The starting design is a nanobody (VHH) set against a largely helical protein from Bacillota annotated as a multidrug transporter, of which the sequence here may be a single domain.

Target sequence: MQERGFTEKDWKLFRSKIADWQETYMDRLNKEYIELLSGEENPSDKFWSLEERIKKDKKKTGVRAEMSRSNLIYNIISLMNEGAICFEDLEEFSDQLKETVRLFIGR

Starting nanobody: QVQLVESGGGLVQPGGSLRLSCAASGFPPGEFRKYLNGWFRQAPGQGLEAVAAIFGPGGPIYYADSVKGRFTISRDNSKNTLYLQMNSLRAEDTAVYYCAAIALFYDSSGKPRTYWGQGTLVTVSS

This is the structural model for those sequences.
């Protein structure tokens, strides 16, 4: 029998992991920005492309998350869609949370 | 007790529109919207796919990539009714569509926290 949702333990676990997940994700974004800046385009084109990328990326959950209990499942789905985490990063979370997340990833 | 009843399915041509409704009953006042309220679909021989969902009162809205820009989920809290407006329908949207209320917070009361409707068939065909 499958139960769905999340528990208070899941919320506490998310709070303990979110900063590290975001740091790892932003490290990857920074490497992408370095690659963009290292290209052969005009310096002004690279400058404005970087501004556009940061404008877009700062809205991602892997950069800035709304920290409320009611957003927990949504935040996890968003992080997965952005590639900031994968399902294996949810190993320590409850079966209830994992079963809910599976509805949105088709596994 | 708790019951979700879908309506609005049917046969429609490609490019057409349909509006699904899900009437929720048996929830205490104000409780339906505290759940994840979502639409899920299942095509013949396929697994269940999340289509769209509202994550609690005033919460964020999810759409599957395959339906973004074409489908709109909404909820009328005064009627405890969830809607799915489906525009620009395609053959691959053919499926049984289910309404669900999924608990966002699990407690130890032992009550069921996931409720499903019976489904409504949407067929997109010339």
């Amino acid at each position: 029998m499958q139960e769905r949702g999340f528990t208070e333990k899941d919320w506490k676990l998310f709070r303990s992991k979110i900063a590290d997940w975001q740091e790892t994700y932003m490290d990857r974004l920074n490497k992408e920005y370095i690659e963009l800046l290292s290209g052969e385009e005009n310096p002004s084109d690279k400058f404005w492309s970087l501004e556009e990328r940061i404008k877009k990326d700062k809205k991602k959950t892997g950069v800035r998350a709304e920290m409320s209990r009611s957003n927990l499942i949504y935040n996890i789905i968003s992080l997965m869609n952005e590639g900031a985490i994968c399902f294996e990063d949810l190993e320590e979370f409850s079966d209830q949370l994992k079963e809910t997340v599976r509805l949105f990833i088709g596994r | 007790q708790v019951q979700l009843v879908e309506s609005g399915g049917g046969l429609v041509q490609p490019g057409g529109s349909l509006r699904l409704s899900c009437a929720a009953s048996g929830f205490p006042p104000g409780e339906f919207r505290k759940y994840l309220n979502g639409w899920f679909r299942q095509a013949p021989g396929q697994g269940l796919e999340a289509v769209a969902a509202i994550f609690g009162p005033g919460g964020p809205i999810y759409y599957a990539d395959s339906v973004k820009g074409r489908f709109t989920i909404s909820r009328d809290n005064s009627k405890n009714t969830l809607y799915l407006q489906m525009n620009s329908l395609r053959a691959e949207d053919t499926a049984v569509y289910y309404c669900a209320a999924i608990a966002l917070f699990y407690d130890s009361s032992g009550k069921p926290r996931t409720y499903w409707g019976q489904g409504t068939l949407v067929t997109v065909s010339s």

All structures and changes in binding described here are computed predictions, not measurements. Residues are numbered sequentially along each chain, not by an antibody scheme.

The nanobody meets two kinds of surface. On the target's helices, Phe104 is surrounded by binder Leu36 of CDR1, Ala50 of the framework, and Ala53, Phe55 and Tyr62 of CDR2. Together with binder Pro60, the two CDR2 aromatics also cover target Asn71, Ile73, Tyr74 and Ile77, while framework Phe40 rests against target Leu103.

CDR3 runs along a loop near the target's N-terminus. Binder Leu104 and Tyr106 form main-chain hydrogen bonds with target Phe6, and Tyr106 also hydrogen-bonds to target Glu3. Binder Ile102 lies against target Arg4, and binder Phe105 against target Phe6 and Thr7. This design is the first running best.

## Variant 1: tryptophan at 60

The CDR2 mutation p.Pro60Trp is predicted to impair binding severely. Proline fits against target Asn71 and Tyr74, whereas with tryptophan the nanobody cannot be placed reliably. The indole may be too large for this space, or the loop may need proline's restricted backbone.

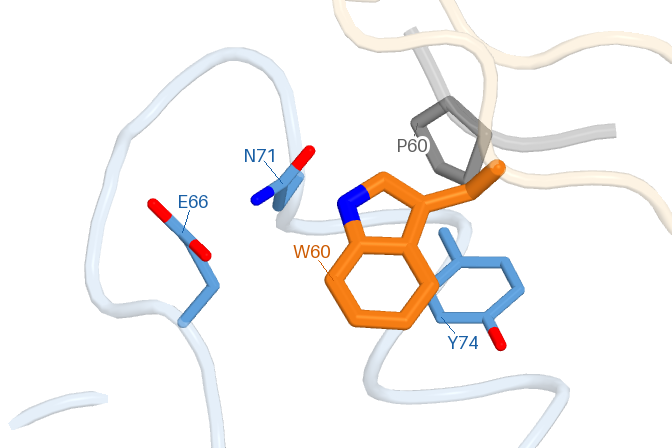
The p.Pro60Trp site, with the old side chain in gray, the new one in orange, and target Glu66, Asn71 and Tyr74 in blue. The close-ups each come from a single predicted structure, whose polar contacts are dashed; some don't hold up in repeat predictions, and the text doesn't count them.

## Variant 2: isoleucine at 104

With p.Leu104Ile in CDR3, the modelled interaction gets weaker. Leucine's main-chain hydrogen bond to target Phe6 gives way to glancing contacts with target Gly5, Phe6, Ser70 and Ile73, and binder Ile102 leaves target Arg4. Since the two side chains are isomers, shape is the likely cause: isoleucine branches next to the backbone and may disturb its alignment.

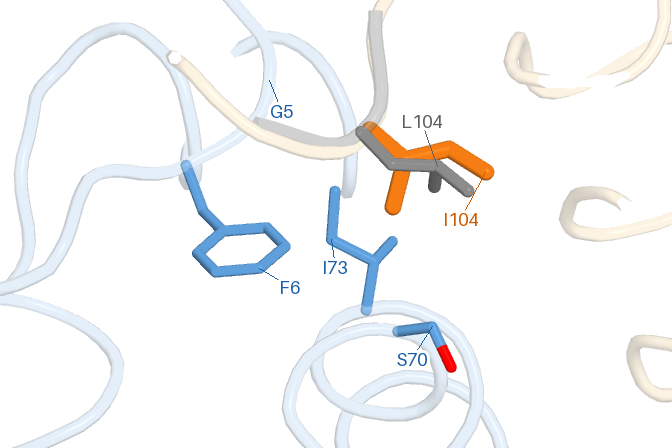
The p.Leu104Ile site beside target Gly5, Phe6, Ser70 and Ile73.

## Variant 3: valine at 104

At the same position, p.Leu104Val ranks worse than the running best. Valine only grazes target Ile73, and the nanobody shifts. Both main-chain bonds to target Phe6 disappear, along with CDR3 packing against that residue and target Arg4. A new backbone bond from binder Ala50 to target Leu103 apparently cannot compensate. Valine shares isoleucine's early branching, which may be their common difficulty.

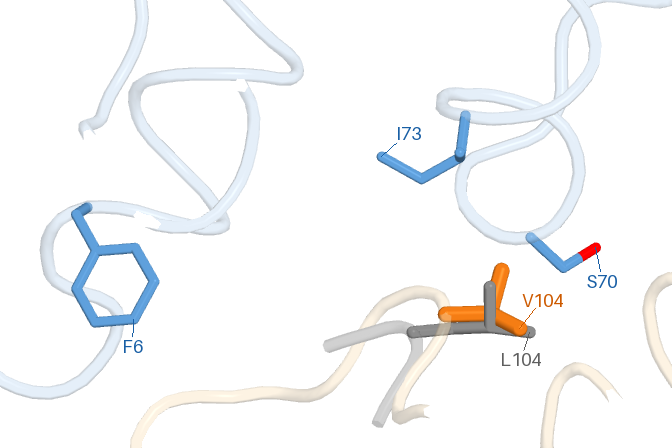
The p.Leu104Val site with target Phe6, Ser70 and Ile73.

## Variant 4: isoleucine at 60

Predicted affinity is lower with p.Pro60Ile. Isoleucine keeps proline's contact with target Tyr74 but loses Asn71. In CDR3, Phe105 reaches target Arg69, while Ile102 parts from target Arg4 and Leu104 loses its bond to target Phe6. Hydrophobicity alone seems a poor substitute for proline's compact ring.

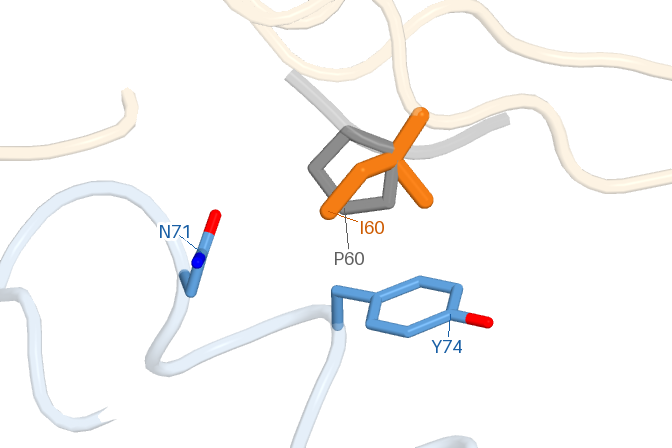
The p.Pro60Ile site with target Asn71 and Tyr74.

## Variant 5: valine at 55

In CDR2, p.Phe55Val is expected to hurt greatly. The original ring spans target Ile73, Tyr74, Ile77 and Phe104, and the variant yields no dependable binding arrangement. Valine is also nonpolar, but probably too short to cover this broad patch.

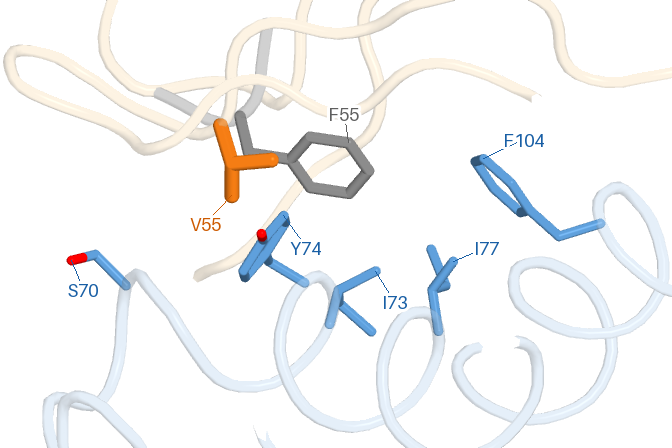
The p.Phe55Val site among target Ser70, Ile73, Tyr74, Ile77 and Phe104.

## Variant 6: lysine at 55

The mutation p.Phe55Lys ranks far worse than the running best. Phenylalanine's packing on the target helices again gives way to a complex too uncertain to interpret. Lysine has more reach than valine, but lacks a flat face and brings charge to a nonpolar surface. Together, the two results suggest a need for a large hydrophobic side chain.

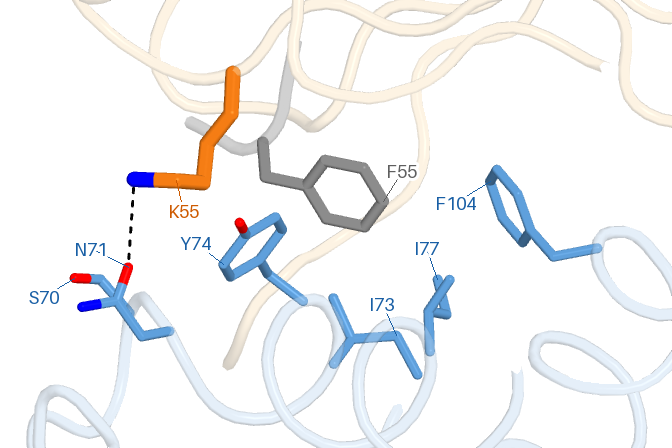
The p.Phe55Lys site among target Ser70, Asn71, Ile73, Tyr74, Ile77 and Phe104.

## Variant 7: proline at 104

The modelled interaction gets much weaker with p.Leu104Pro. Where leucine pairs with the backbone of target Phe6, the variant has no trustworthy placement. Proline has no amide hydrogen to donate and restricts backbone angles, and either property could obstruct pairing between CDR3 and the target loop.

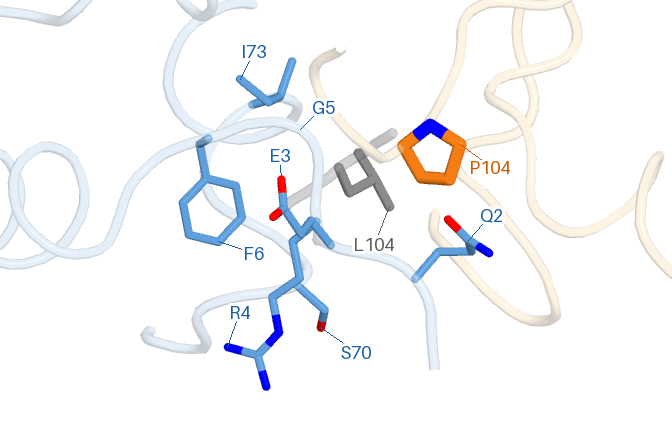
The p.Leu104Pro site with target Gln2 through Phe6, Ser70 and Ile73.

## Variant 8: glycine at 104

Removing the side chain through p.Leu104Gly sharply lowers predicted affinity. Glycine could in principle keep leucine's bond to target Phe6, yet the nanobody's position becomes uncertain. A plausible reading is that the leucine side chain helps hold the main chain where it can pair.

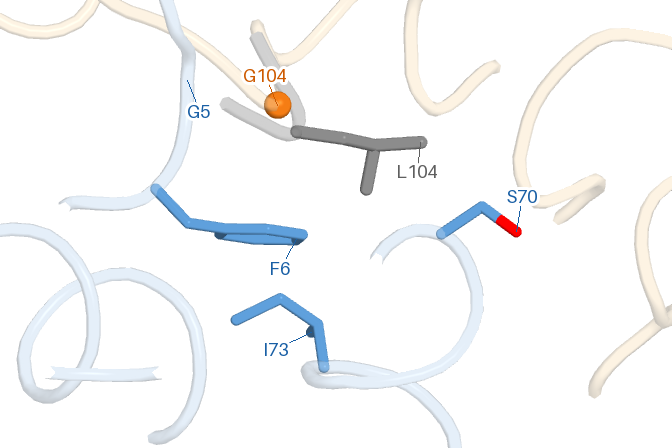
The p.Leu104Gly site beside target Gly5, Phe6, Ser70 and Ile73.

## Variant 9: arginine at 111

Farther along CDR3, p.Lys111Arg is predicted to impair binding. Neither residue touches the target consistently, and the charge is unchanged. Elsewhere, binder Tyr106 gains packing with target Phe6 and binder Pro112 with target Gln96, while binder Ile102 and Phe105 lose target Arg4 and Phe6, respectively. The effect may be indirect, through a rearranged loop.

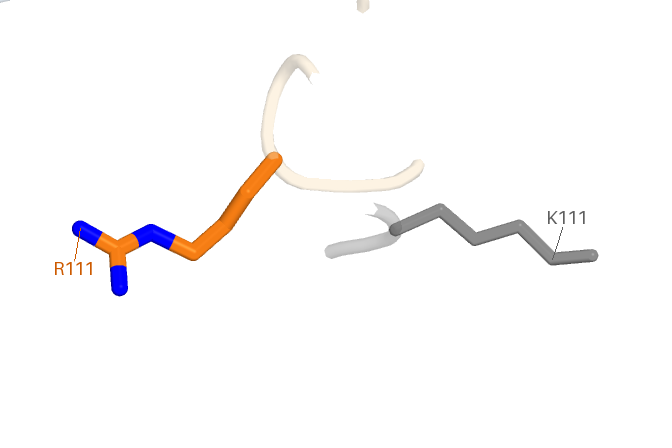
The p.Lys111Arg site, with the old binder laid onto the new pose and no target residue near enough to draw.

## Variant 10: aspartate at 57

The CDR2 mutation p.Pro57Asp is predicted to improve binding and enters the running best. Neither proline nor aspartate makes a lasting target contact. The nanobody shifts, so that its Phe105 gains target Arg69 and loses target Phe6, its Ile102 leaves target Arg4, and its Leu104 loses the backbone bond. These contacts do not explain the gain, but they show that losing that bond is not always decisive.

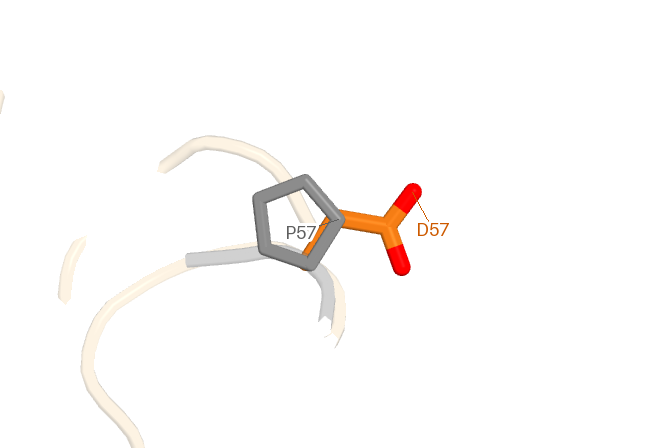
The p.Pro57Asp site, with no target residue close enough to show.

## Variant 11: glutamate at 33

Reversing a CDR1 charge with p.Arg33Glu leaves predicted affinity about the same. Neither side chain engages the target steadily, which probably accounts for the tolerance. The running best keeps arginine.

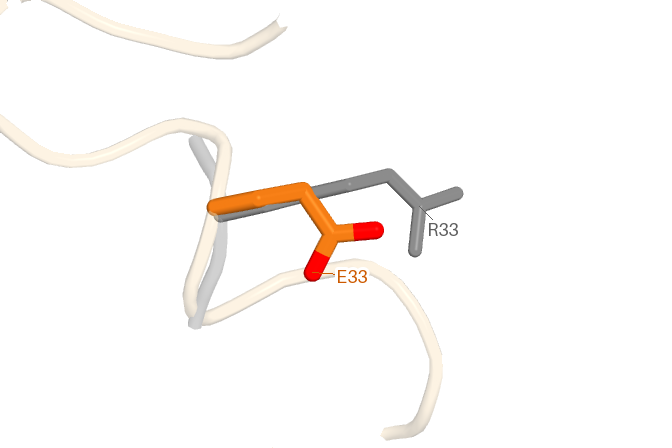
The p.Arg33Glu site, with no target residue within drawing range.

## Variant 12: proline at 103

With p.Ala103Pro in CDR3, the modelled interaction gets stronger, and the mutation joins p.Pro57Asp in the running best. Alanine has no stable target contact and proline merely brushes target Ile73, but binder Tyr106 gains packing against target Thr7. The benefit may lie in how the loop is seated. The contrast with proline at binder position 104 shows how local such preferences can be.

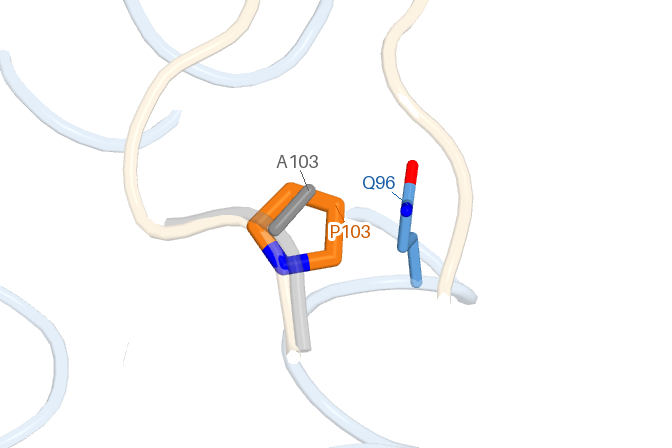
The p.Ala103Pro site with target Gln96.

## Variant 13: tyrosine at 60, lysine at 62

Together, p.Pro60Tyr and p.Tyr62Lys in CDR2 rank far worse than the running best. The new tyrosine retains target Asn71 and Tyr74 and adds a hydrogen bond to target Glu66. The lysine lies along target Tyr74, Ile77 and Ser78 and hydrogen-bonds to the serine, but gives up the old ring's contact with target Phe104. Framework Trp116 also loses target Leu103. The added polar bonds apparently do not repay the lost hydrophobic packing, although neither mutation can be blamed alone.

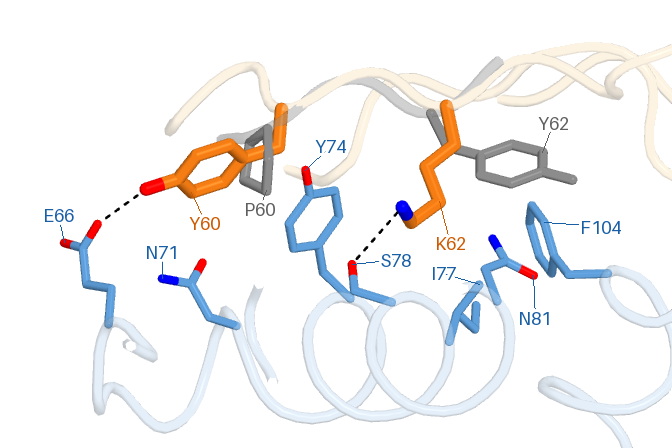
The p.Pro60Tyr and p.Tyr62Lys sites with target Glu66, Asn71, Tyr74, Ile77, Ser78, Asn81 and Phe104.

## Variant 14: methionine at 103

The mutation p.Pro103Met ranks about level with the running best, so proline stays. A faint contact with target Ile73 is exchanged for equally faint ones with target Arg4 and Gly5. Since flexible methionine does about as well, rigidity alone is unlikely to explain proline's advantage over alanine.

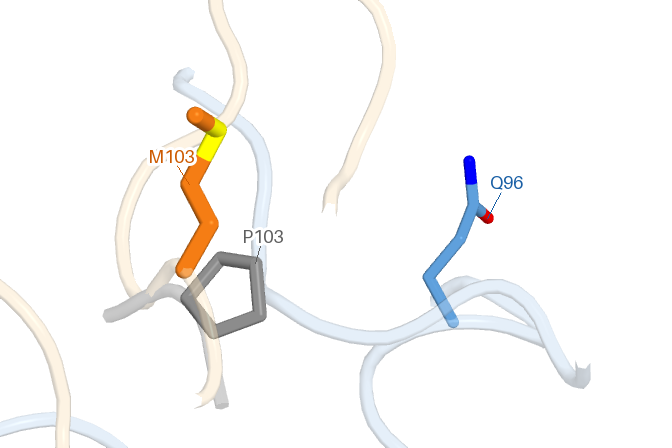
The p.Pro103Met site with target Gln96.

## Variant 15: glutamate at 33, serine at 114

Combining p.Arg33Glu in CDR1 with p.Thr114Ser in CDR3 gives higher predicted affinity, and both pass into the running best. Position 33 still has no steady partner, while serine lightly touches target Arg4, where threonine had no regular contact. The larger changes are elsewhere in CDR3: Ile102 regains target Arg4, Pro103 forms a backbone bond with target Gly5, and Leu104 recovers its bond to target Phe6. Binder Tyr106 loses its packing against that phenylalanine.

Removing threonine's methyl group may let the loop settle against the target. The neutral result for p.Arg33Glu alone fits this idea, but comes from an earlier background, and serine is not tested separately.

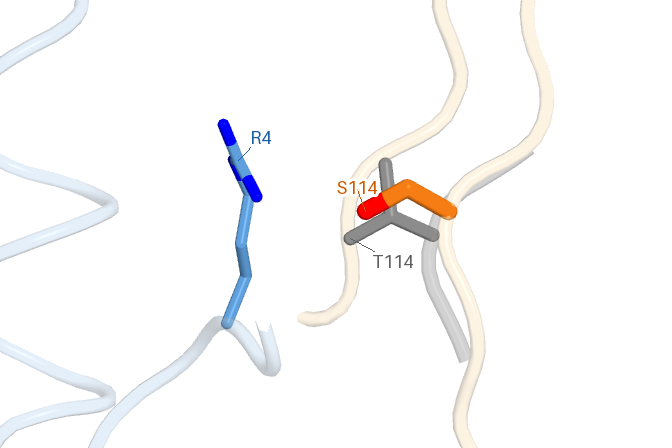
The p.Thr114Ser site beside target Arg4.

## Variant 16: glycine at 103

The mutation p.Pro103Gly is expected to hurt. Proline's backbone bond to target Gly5 is replaced by marginal contact with Gly5 and Phe6. Binder Phe105 gains target Arg69, but binder Leu104 loses its backbone bond, and CDR3 packing against target Arg4 and Glu3 falls away. With proline and methionine comparable, and alanine and glycine each behind proline, this position may prefer some side-chain bulk.

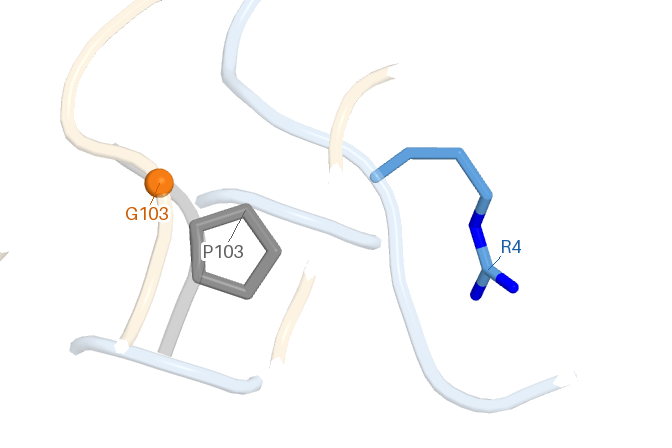
The p.Pro103Gly site with target Arg4.

## Variant 17: leucine at 102

In CDR3, p.Ile102Leu weakens the modelled interaction. Isoleucine bridges target Arg4 and Leu103, whereas leucine only skims the latter. Binder Pro103 loses its bond to target Gly5, binder Phe105 trades target Phe6 for Ser70, and binder Tyr106 trades packing on target Glu3 for Phe6. Branching next to the backbone seems useful here, the reverse of the preference at binder position 104.

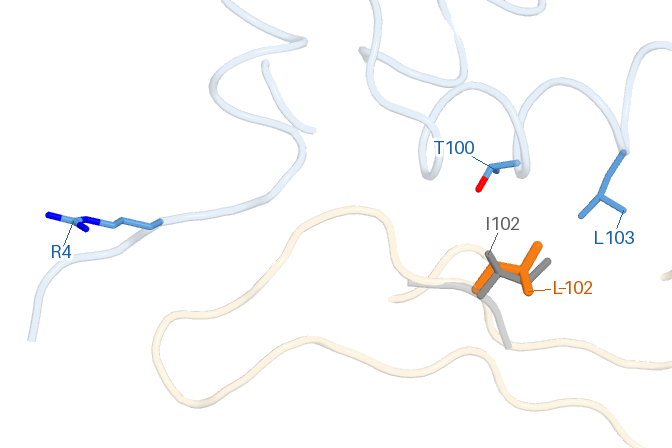
The p.Ile102Leu site with target Arg4, Thr100 and Leu103.

## Variant 18: glutamate at 104

Predicted affinity is much lower with p.Leu104Glu. Glutamate loses the backbone bond to target Phe6 and scarcely reaches target Ser70 and Ile73. Its CDR3 neighbours let go as well: Ile102 of target Arg4, Pro103 of target Gly5, and Phe105 of target Thr7. A carboxylate is costly to remove from water and may unsettle the whole segment, consistent with a need for both leucine's shape and its nonpolar character.

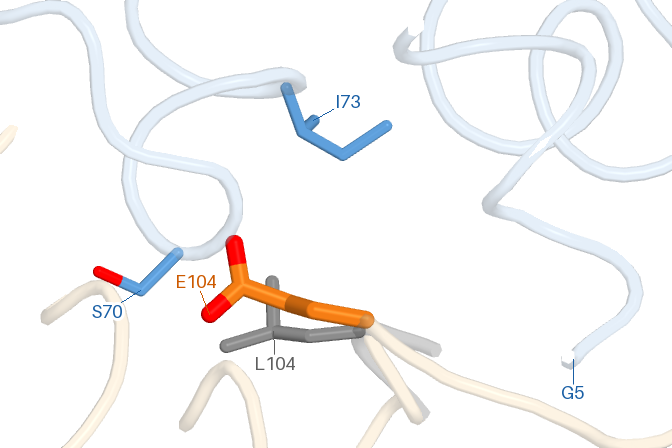
The p.Leu104Glu site beside target Gly5, Ser70 and Ile73.

## Variant 19: phenylalanine at 36, glutamate at 53

The pair p.Leu36Phe in CDR1 and p.Ala53Glu in CDR2 is predicted to impair binding greatly. Both original residues touch target Phe104, and the variant has no reliable fit from which to read new contacts. Crowding by the larger ring and burial of a charge are both plausible, and their effects cannot be separated.

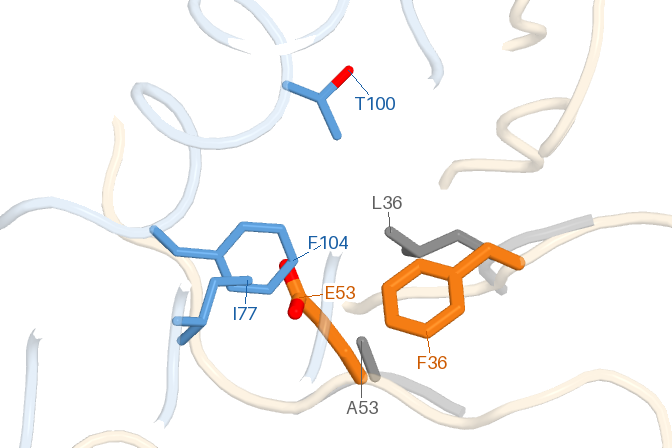
The p.Leu36Phe and p.Ala53Glu variant laid onto the earlier design's pose, with target Ile77, Thr100 and Phe104.

## What the target asks of a binder

The best design overall is variant 15, carrying p.Arg33Glu, p.Pro57Asp, p.Ala103Pro and p.Thr114Ser. It ranks far better than the start, and its interface is predicted with confidence.

Final nanobody: QVQLVESGGGLVQPGGSLRLSCAASGFPPGEFEKYLNGWFRQAPGQGLEAVAAIFGDGGPIYYADSVKGRFTISRDNSKNTLYLQMNSLRAEDTAVYYCAAIPLFYDSSGKPRSYWGQGTLVTVSS

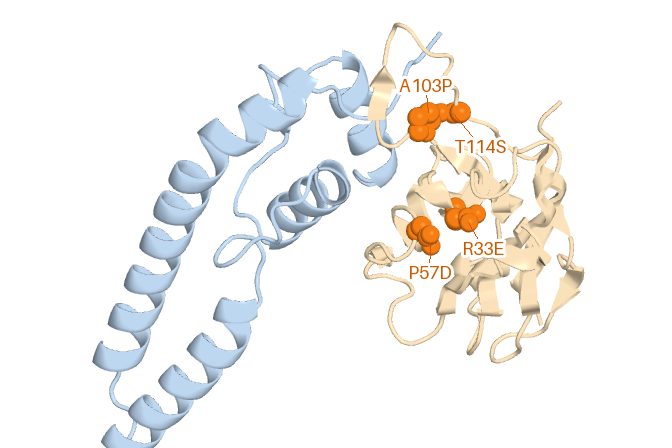
The whole final complex, with the target in pale blue, the binder in pale orange, and side chains that differ from the start as orange spheres.

On the helices, the predictions favor a hydrophobic surface fitted around target Phe104 and extending over Leu103, Ile73, Tyr74 and Ile77. The binder is best served by a broad aromatic ring at 55 and compact proline at 60. Its Leu36, small Ala53 and aromatic Tyr62 also appear worth keeping, though they are changed only in pairs. Framework Phe40, Ala50 and Trp116 complete this surface and remain untested.

Along the target loop from Glu3 to Thr7, the predictions favor a CDR3 that pairs backbone to backbone, with isoleucine at 102, proline at 103 (methionine is comparable where tried) and leucine at 104, followed by the untested aromatics Phe105 and Tyr106. They disfavor shrinking or charging the hydrophobic contacts, glycine at binder 103 or 104, proline at 104, and swapping leucine and isoleucine at 102 or 104.

Every retained mutation lies at a position with no steady target contact in the starting design. The predictions therefore favor preserving the central contacts and varying the residues around them, with the caution that even a mild peripheral change such as p.Lys111Arg can rank worse.